A nanobody against a bacterial DUF1428 domain-containing protein: what the binding site asks of each side chain

The most distinctive residue of this site is an arginine on a helix of the target, which the nanobody holds in two ways: an aspartate pairs with its charge, and an asparagine bonds to its backbone. The target is a DUF1428 domain-containing protein from Bacteria, possibly one domain of a longer chain. All structures and binding outcomes here are computed by a model, not measured in a laboratory.

Target sequence: MTYIDGFLTPVPVAMKKRYLEHARTTALVFRSHGALAVMENWGDDLPDGDATSIRKAVLCREDETVCLAWVVWPDKQTRDAALMKVFTDPKLSRDQNPAPYDGKRLIRGGFQTVVFESAEVG
Starting nanobody sequence: QVQLVESGGGLVQAGGSLRLSCAASRSIFSISLIGWYRQAPGKQRELVADISSRGKTNYADSVKGRFTIARDNAKNTAYLQMNSLKPEDTAVYYCNAFNFRNPAGLLWGQGTQVTVSS

Computed backbone of the complex, before any changes:
């Protein structure tokens, strides 16, 4: 079964173009270290909640949205070997790939894929 | 059942070449992302190269310019041409197949040993 890294990032709406440039470079680096796929999603419909919400989870400000990203790995072993190499890759340095968001509010985690259903009839 | 079988490994001297093959038993090969990964003793498995169903290639930095991945959908086979081999390329090489439409997800082969002597 595949393994997933998930990211929630609060991004100023004014920085959308710069975020897309940053995210594209980041995705290519993940791919070069063995990720099978990367998807970046710009927040569109982020409902307020009673106790919590996607916006509250990252302390999202009024001039920001939240981006949801995930990275698909072939397995946890491949992911564990690659993560530090991705995060220290020179192509992702502050000089080469500046982040147009507050990194202190980005949250992330690793997830084992436990259910995989698709429109494909196998 | 679908199976992936690697072949073409062996012992070779540094500077030499090998070609690995990954053969699939079923037609799902043509719609899959095919990848080669390797695992050296005491190390974790790492990407070497992959190739999309449409032929787009992706290489680890450590092998760019030395290795070439290709696919022959008519034969349900992918190839990894490994040139200018170095002792650090010594590993078991595994192929895999991934298709976002397949609910079972990823398939792995059993692996083939590549040993590069100095």
């Amino acid at each position: 079964m595949t393994y997933i890294d998930g990211f929630l990032t609060p991004v100023p709406v004014a920085m959308k173009k710069r975020y897309l440039e940053h995210a594209r470079t980041t995705a290519l680096v993940f791919r070069s270290h063995g990720a099978l796929a990367v998807m970046e999603n710009w927040g569109d419909d982020l409902p307020d909640g009673d106790a919590t919400s996607i916006r509250k989870a990252v302390l999202c400000r009024e001039d920001e949205t939240v981006c949801l990203a995930w990275v698909v790995w072939p397995d946890k072993q491949t992911r564990d070997a690659a993560l530090m190499k991705v995060f220290t890759d020179p192509k992702l340095s502050r000089d080469q790939n500046p982040a147009p968001y507050d990194g202190k509010r980005l949250i992330r985690g690793g997830f084992q894929t436990v259910v995989f259903e698709s429109a494909e009839v196998g | 059942q679908v199976q992936l079988v690697e072949s073409g490994g062996g012992l070779v001297q540094a500077g030499g070449s090998l070609r690995l093959s990954c053969a699939a038993s079923r037609s799902i090969f043509s719609i899959s992302l095919i990848g080669w990964y390797r695992q050296a003793p005491g190390k974790q498995r790492e990407l070497v190269a992959d190739i999309s169903s449409r032929g787009k290639t992706n290489y680890a930095d450590s092998v760019k310019g030395r290795f070439t991945i290709a696919r022959d959908n008519a034969k349900n086979t992918a190839y990894l041409q490994m040139n200018s081999l170095k002792p650090e390329d010594t590993a078991v090489y595994y192929c895999n197949a991934f298709n976002f439409r397949n609910p079972a997800g990823l398939l792995w082969g059993q692996g083939t040993q590549v040993t590069v002597s100095s």

Numbering runs sequentially along each chain, not by an antibody scheme. The target's arginine is R31; the binder residues that hold it are D50 and N58, both in CDR2. Nearby, binder L33 (CDR1) and F98 (CDR3) rest against target L36, while L106 (CDR3) and W108 (framework) cover target P74. F100, also in CDR3, lies against target A37. The framework adds salt bridges from binder R45 to target D75, E46 to K85 and D61 to K91, and binder Y37 bonds to the backbone of target G34. The starting design is the first current lead. Each design below changes the current lead of its moment.

1. Problem: In the starting design, D50→Y in CDR2 is combined with G105→M in CDR3. How does the pair fare?
Solution: It is predicted to be strongly damaging, so the starting design remains the current lead. D50 forms a salt bridge with target R31, whereas G105 has no lasting contact with the target. The model cannot place either new side chain reliably. Tyrosine carries no negative charge to pair with R31, which may explain part of the loss.

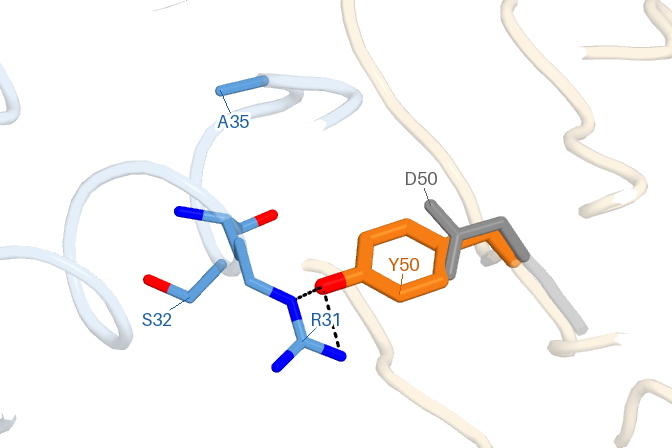
Close-up of D50→Y with target residues R31, S32 and A35; the old side chain is gray, the new one orange and the target's residues blue. Throughout, dashed lines are the polar contacts of just the one model drawn; the text goes by what most predictions agree on, which may be fewer bonds.

2. Problem: What follows from D50→W plus F100→K, which puts a large aromatic ring in CDR2 and a positive charge in CDR3?
Solution: Predicted affinity decreases greatly, and the current lead is unchanged. The salt bridge from D50 to target R31 has no counterpart in tryptophan, and F100 gives up a nonpolar contact with target A37 for a charged side chain. Both changes plausibly hurt, but the new positions are modelled too uncertainly to divide the blame.

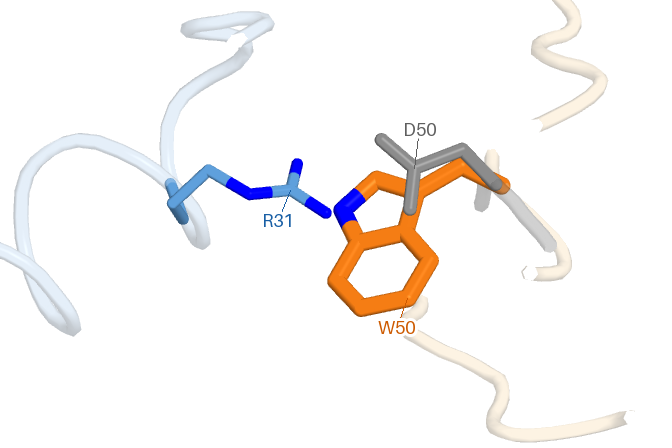
Close-up of D50→W with target residue R31.

3. Problem: N58→F in CDR2 is joined by A104→S in CDR3. Does an aromatic ring serve beside target R31?
Solution: Not according to the model: the pair is predicted to be strongly damaging, and the current lead stands. N58 hydrogen-bonds to the backbone of R31 and lies against that residue; A104 only grazes target M1. Phenylalanine's side chain cannot form such a hydrogen bond, a likely handicap, though the new contacts are not resolved with confidence.

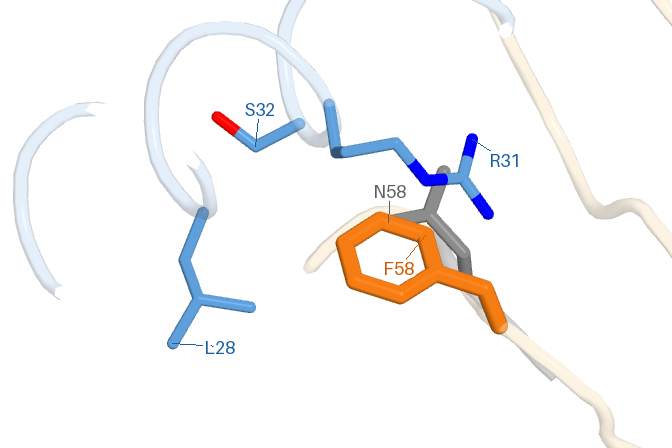
Close-up of N58→F with target residues L28, R31 and S32.

4. Problem: Three replacements are made together: D50→S and Y59→M in CDR2, and L106→Y in CDR3. What is the combined effect?
Solution: Predicted affinity drops by a large margin, leaving the current lead in place. D50 pairs with target R31, Y59 has only a faint contact with target S32, and L106 covers target P74. Serine is small and neutral, so losing the charge pairing is a reasonable suspect. The modelled poses of all three newcomers are unreliable, and no single one can be held responsible.

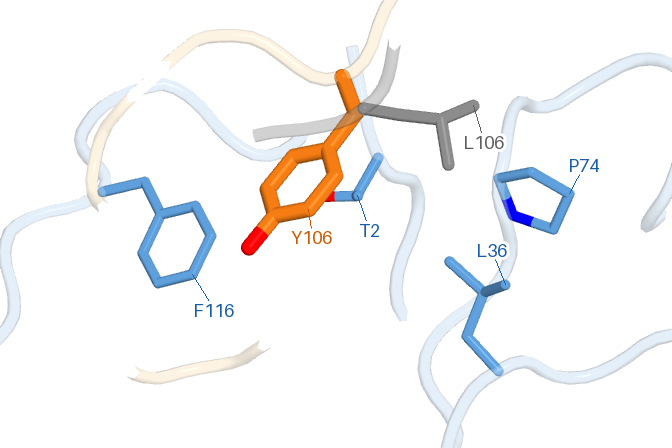
Close-up of L106→Y with target residues T2, L36, P74 and F116.

5. Problem: CDR3 alone is altered, by F100→M plus G105→S plus L106→F. Can its nonpolar residues be exchanged for other nonpolar ones?
Solution: This combination is predicted to be damaging, plainly though not drastically, and is not carried forward. F100 touches target A37 and L106 covers target P74, while G105 makes no stable contact. Methionine and phenylalanine keep those two positions nonpolar, so polarity there does not account for the result. With no dependable placement for the new side chains, the contacts leave it unexplained.

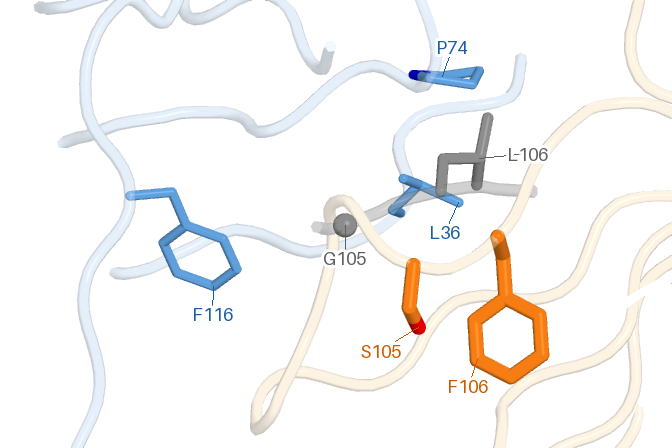
Close-up of L106→F and G105→S, laid onto the earlier design's pose, with target residues L36, P74 and F116.

6. Problem: D50→E keeps the negative charge in CDR2 but lengthens the side chain; F100→L trims CDR3. Is the charge enough?
Solution: The pair is predicted to be strongly damaging, and the current lead holds. D50 bridges to target R31 and F100 contacts target A37. Glutamate could in principle still pair with R31, so loss of charge is not the answer here. Its extra length may suit the site poorly, but the model gives no firm position for either replacement.

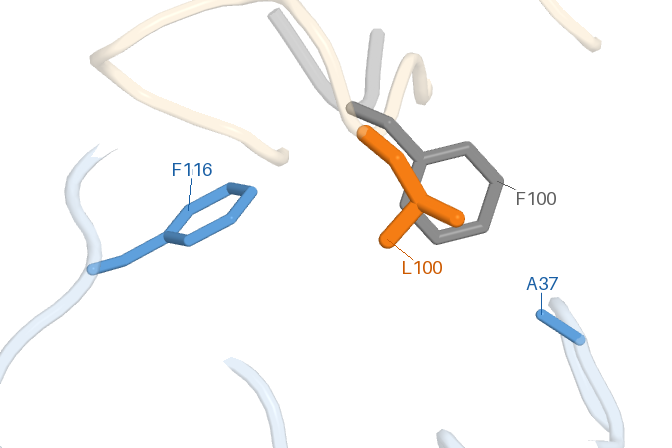
Close-up of F100→L with target residues A37 and F116.

7. Problem: F100→L returns, now beside N58→A in CDR2. What happens when the asparagine is cut back to a methyl group?
Solution: Predicted affinity decreases, a plain loss, and the current lead keeps its place. N58 supplies a hydrogen bond to the backbone of target R31 as well as packing against it. Alanine's side chain cannot hydrogen-bond, which may be costly. F100→L also gives up an aromatic ring near target A37, and its share cannot be separated; neither new contact is modelled confidently.

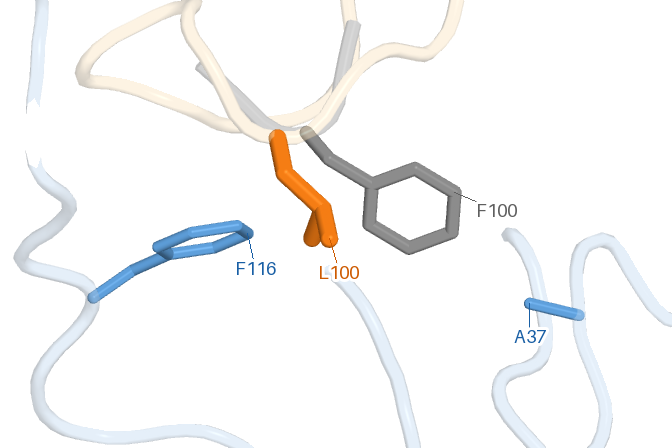
Close-up of F100→L with target residues A37 and F116.

8. Problem: L33→F in CDR1 is combined with R101→K and N102→F in CDR3. How does the current lead respond?
Solution: Badly: the trio is predicted to be strongly damaging and is set aside. L33 rests against target L36, R101 uses its own backbone to hydrogen-bond with target S118, and N102 has slight contact with target F116. Lysine preserves the positive charge and both phenylalanines are nonpolar, yet the new arrangement is uncertain. The contacts offer no clear reason.

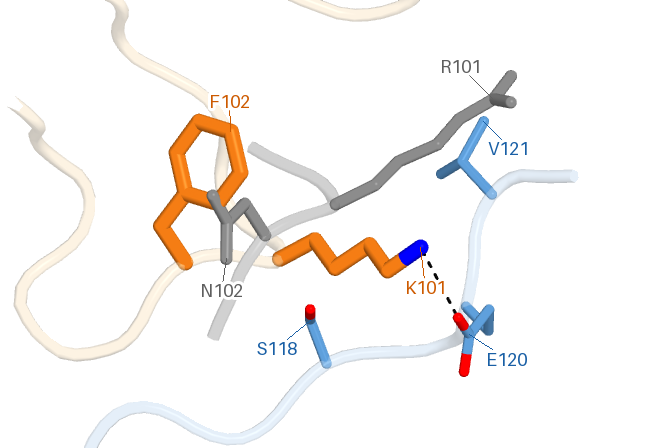
Close-up of R101→K and N102→F with target residues S118, E120 and V121.

9. Problem: Two CDR3 replacements, N96→L and L106→P, both concern the surface around target P74. What do they do together?
Solution: They are predicted to be advantageous, and this design becomes the current lead. N96 only brushes P74, whereas L96 lies firmly against it; P106 keeps the P74 contact of L106 and adds target T2. More nonpolar surface against P74 may help. The gain comes despite losing L33's contact with target L36 and R101's backbone bond to target S118, and the pair's effect cannot be split.

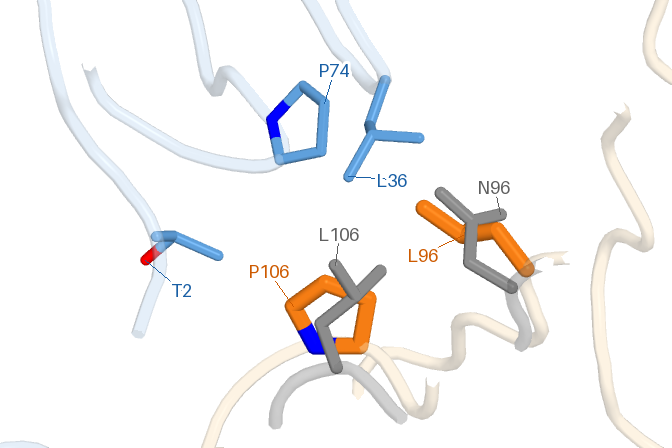
Close-up of L106→P and N96→L with target residues T2, L36 and P74.

10. Problem: On the new current lead, Y59→Q in CDR2 is paired with R101→N in CDR3. Does either polar side chain change the balance?
Solution: The pair is predicted to be tolerated, with affinity about the same, so it is not carried forward. Position 59 touches target S32 only lightly before and after. R101 now lies against target E120; N101 keeps that contact and adds a hydrogen bond to target S118. The extra bond brings no visible predicted gain, and the contacts do not say why.

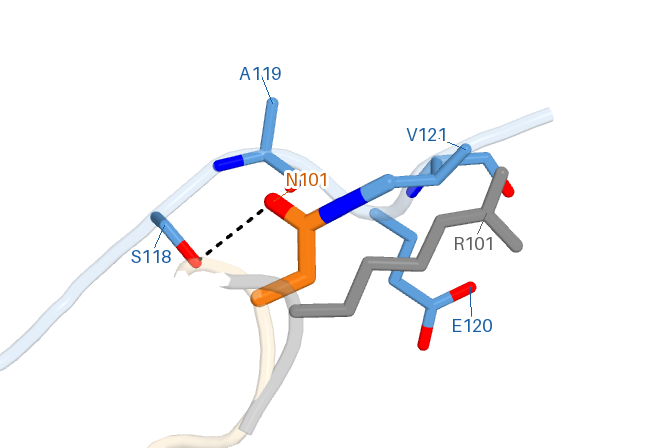
Close-up of R101→N with target residues S118, A119, E120 and V121.

11. Problem: Acids are placed at two positions, N58→D in CDR2 and R101→D in CDR3. How does the current lead take them?
Solution: Predicted affinity decreases greatly, and both are dropped. N58 bonds to the backbone of target R31, and R101 contacts target E120. A negative charge at 101 would probably be repelled by E120. Beside R31, by contrast, an acid might seem welcome, so simple charge does not explain any harm at 58. Neither aspartate has a trustworthy modelled position.

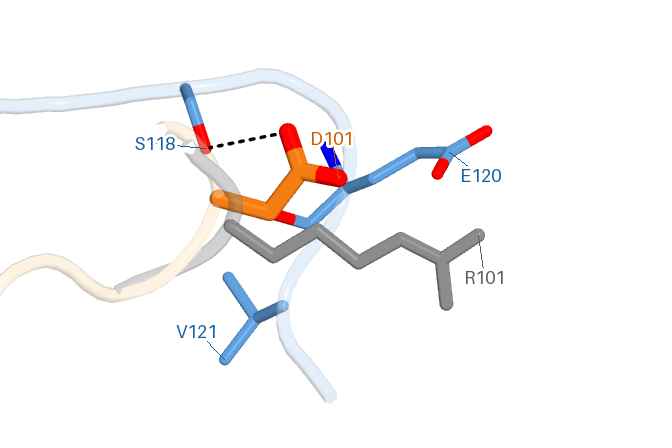
Close-up of R101→D with target residues S118, E120 and V121.

12. Problem: F100→L, P103→I and G105→A reshape CDR3 together. What becomes of its contacts with the target?
Solution: The trio is predicted to be advantageous and becomes the current lead. L100 exchanges the A37 contact for a light touch on target F116. I103 still covers F116, as P103 does, and gains a backbone hydrogen bond to target T2; A105 lightly meets T2. Unaltered A104 also gains backbone hydrogen bonds with T2 and packing on F116. These new bonds may underlie the gain, though no replacement is tested alone.

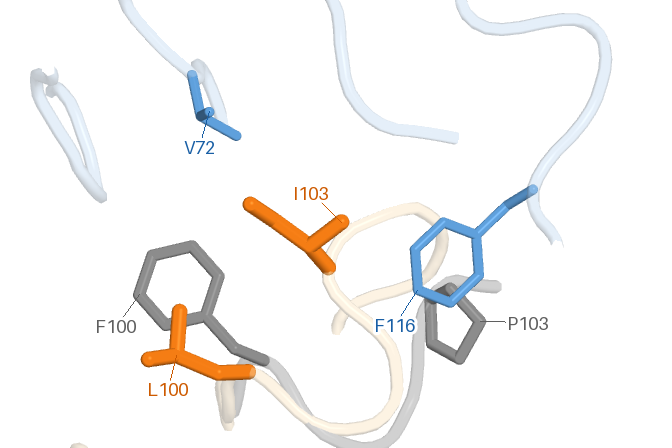
Close-up of P103→I and F100→L, with the old binder laid onto the new pose, and target residues V72 and F116.

13. Problem: N58→Q in CDR2 joins R101→M and N102→W in CDR3. Can a longer amide and two bulky side chains improve the current lead?
Solution: The combination is predicted to be strongly damaging, so the lead is kept. Q58 retains the bond to the backbone of target R31 and adds one to S32. M101 shifts from target E120 to V121, and W102 loses most of N102's contact with F116. The backbone of binder R45 gains a bond to target Q77, but L47 loses S32 and D61 loses its salt bridge with target K91. That lost charge pairing is one plausible cost.

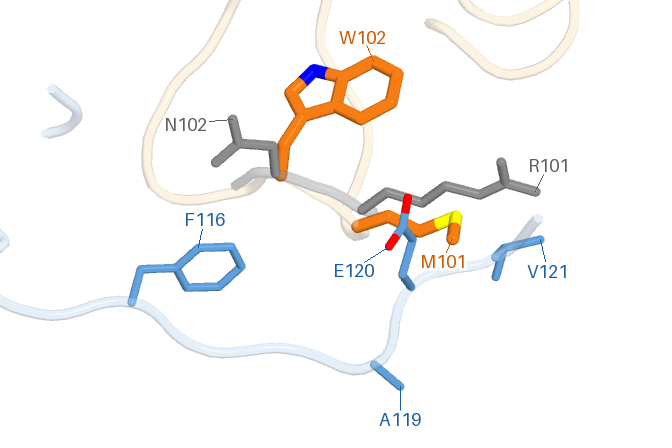
Close-up of R101→M and N102→W with target residues F116, A119, E120 and V121.

14. Problem: L33→Y in CDR1 and N58→E in CDR2 are introduced together. Does a new aromatic contact compensate for a changed CDR2?
Solution: It does not: predicted affinity falls by a large margin, and the current lead survives. Y33 lies against target L36, where L33 had only slight contact, but E58 loses N58's bond and packing at target R31. Binder L96 packs on P74 and Q39 bonds to Q77, while L47 leaves S32 and H33 and D61 moves away from like-charged D89. Losing the hold on R31 probably matters.

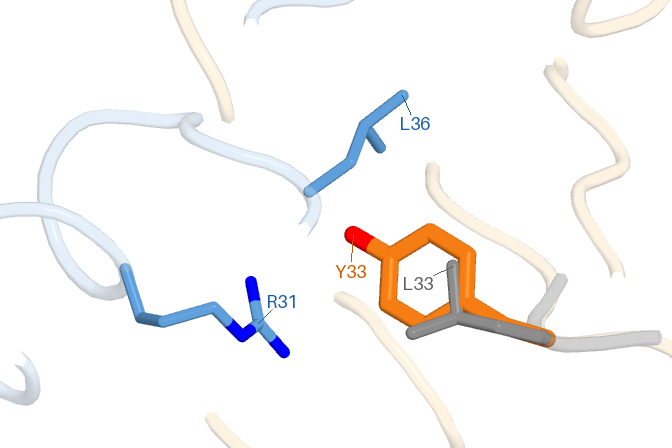
Close-up of L33→Y with target residues R31 and L36.

15. Problem: I103→L and P106→Y revise two CDR3 positions of the current lead. What do a reshaped nonpolar side chain and a larger aromatic one achieve?
Solution: Together they are predicted to be strongly damaging, and neither is adopted. Y106 adds target M1 and a hydrogen bond to the backbone of P74, keeps T2 and P74, but drops L36. L103 keeps F116 yet loses its backbone bond to T2; A104 loses its T2 bonds too, and L47 its S32 contact. Losing the T2 bonds may outweigh what tyrosine gains.

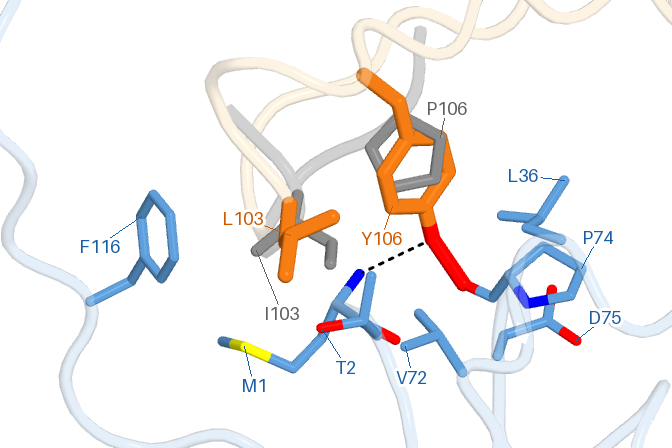
Close-up of P106→Y and I103→L with target residues M1, T2, L36, V72, P74, D75 and F116.

16. Problem: L33→Y is tried with N58→R and L100→V. How does a positive charge in CDR2 behave in this company?
Solution: The trio is predicted to be strongly damaging, leaving the current lead as it is. N58 is the main anchor among the three, bonding to the backbone of target R31; L33 and L100 make only light contacts, with R31 and L36 and with F116. Arginine at 58 would bring like charge near R31, a likely source of repulsion, although the model cannot settle where the new side chains lie.

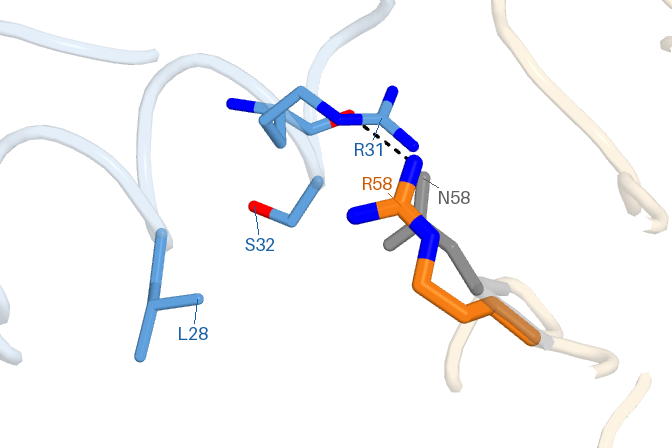
Close-up of N58→R with target residues L28, R31 and S32.

17. Problem: L33→Y, L96→N and L100→I are combined, restoring the original asparagine at 96. What is the result?
Solution: Predicted affinity decreases greatly, and the current lead is retained. All three leucines have light contacts: L33 with target R31 and L36, L96 with L36 and P74, L100 with F116. Polar asparagine may suit the nonpolar L36 and P74 less well, but the new poses are doubtful and the size of the loss is not explained by such slight contacts.

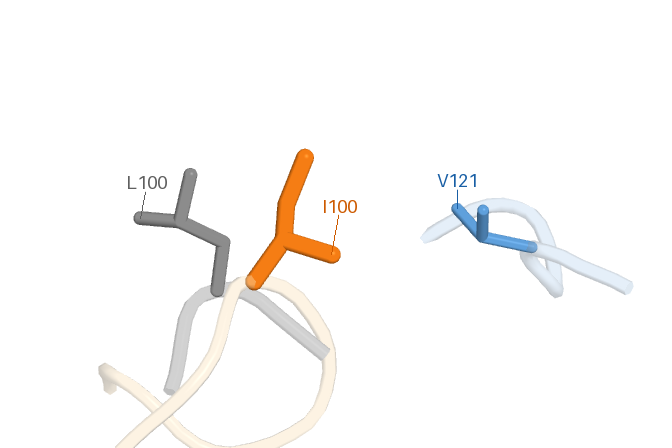
Close-up of L100→I with target residue V121.

The overall best is therefore the design reached in paragraph 12, carrying N96→L, F100→L, P103→I, G105→A and L106→P. Its predicted affinity is far better than that of the starting design, with moderate confidence in the modelled interface.

Final nanobody sequence: QVQLVESGGGLVQAGGSLRLSCAASRSIFSISLIGWYRQAPGKQRELVADISSRGKTNYADSVKGRFTIARDNAKNTAYLQMNSLKPEDTAVYYCLAFNLRNIAAPLWGQGTQVTVSS

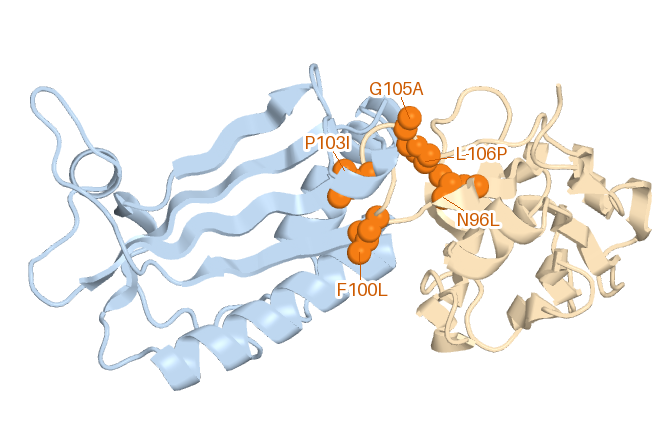
The whole final complex, with the target pale blue, the binder pale orange and the side chains that differ from the start shown as orange spheres.

What does this target want from a binder? The predictions favor keeping aspartate at 50, where it pairs with target R31: every design that replaces it, even with glutamate, fares far worse, though always with other changes. They also favor asparagine at 58, which bonds to the backbone of R31. Glutamine can retain that bond, yet its design still fails, so the bond alone is not sufficient.

Around target P74, L36 and T2, a compact nonpolar surface looks best: leucine at 96 and proline at 106, supported as a pair. Aromatic residues at 106 appear only in losing combinations. At target T2 and F116, the favored loop has isoleucine at 103 beside alanine at 104, with backbone bonds to T2. Leucine at 100 and alanine at 105 belong to that same successful set, but leucine at 100 also occurs in two losing designs, so its own value is unsettled.

Near target E120, asparagine at 101 is tolerated alongside glutamine at 59, while an acid at 101 is best avoided. Large aromatics at 102 and aromatic replacements of L33 are also poor bets, although none is tested alone. The framework contacts, notably R45 with target D75, Y37 with G34 and D61 with K91, persist in the final model and are sensible to preserve.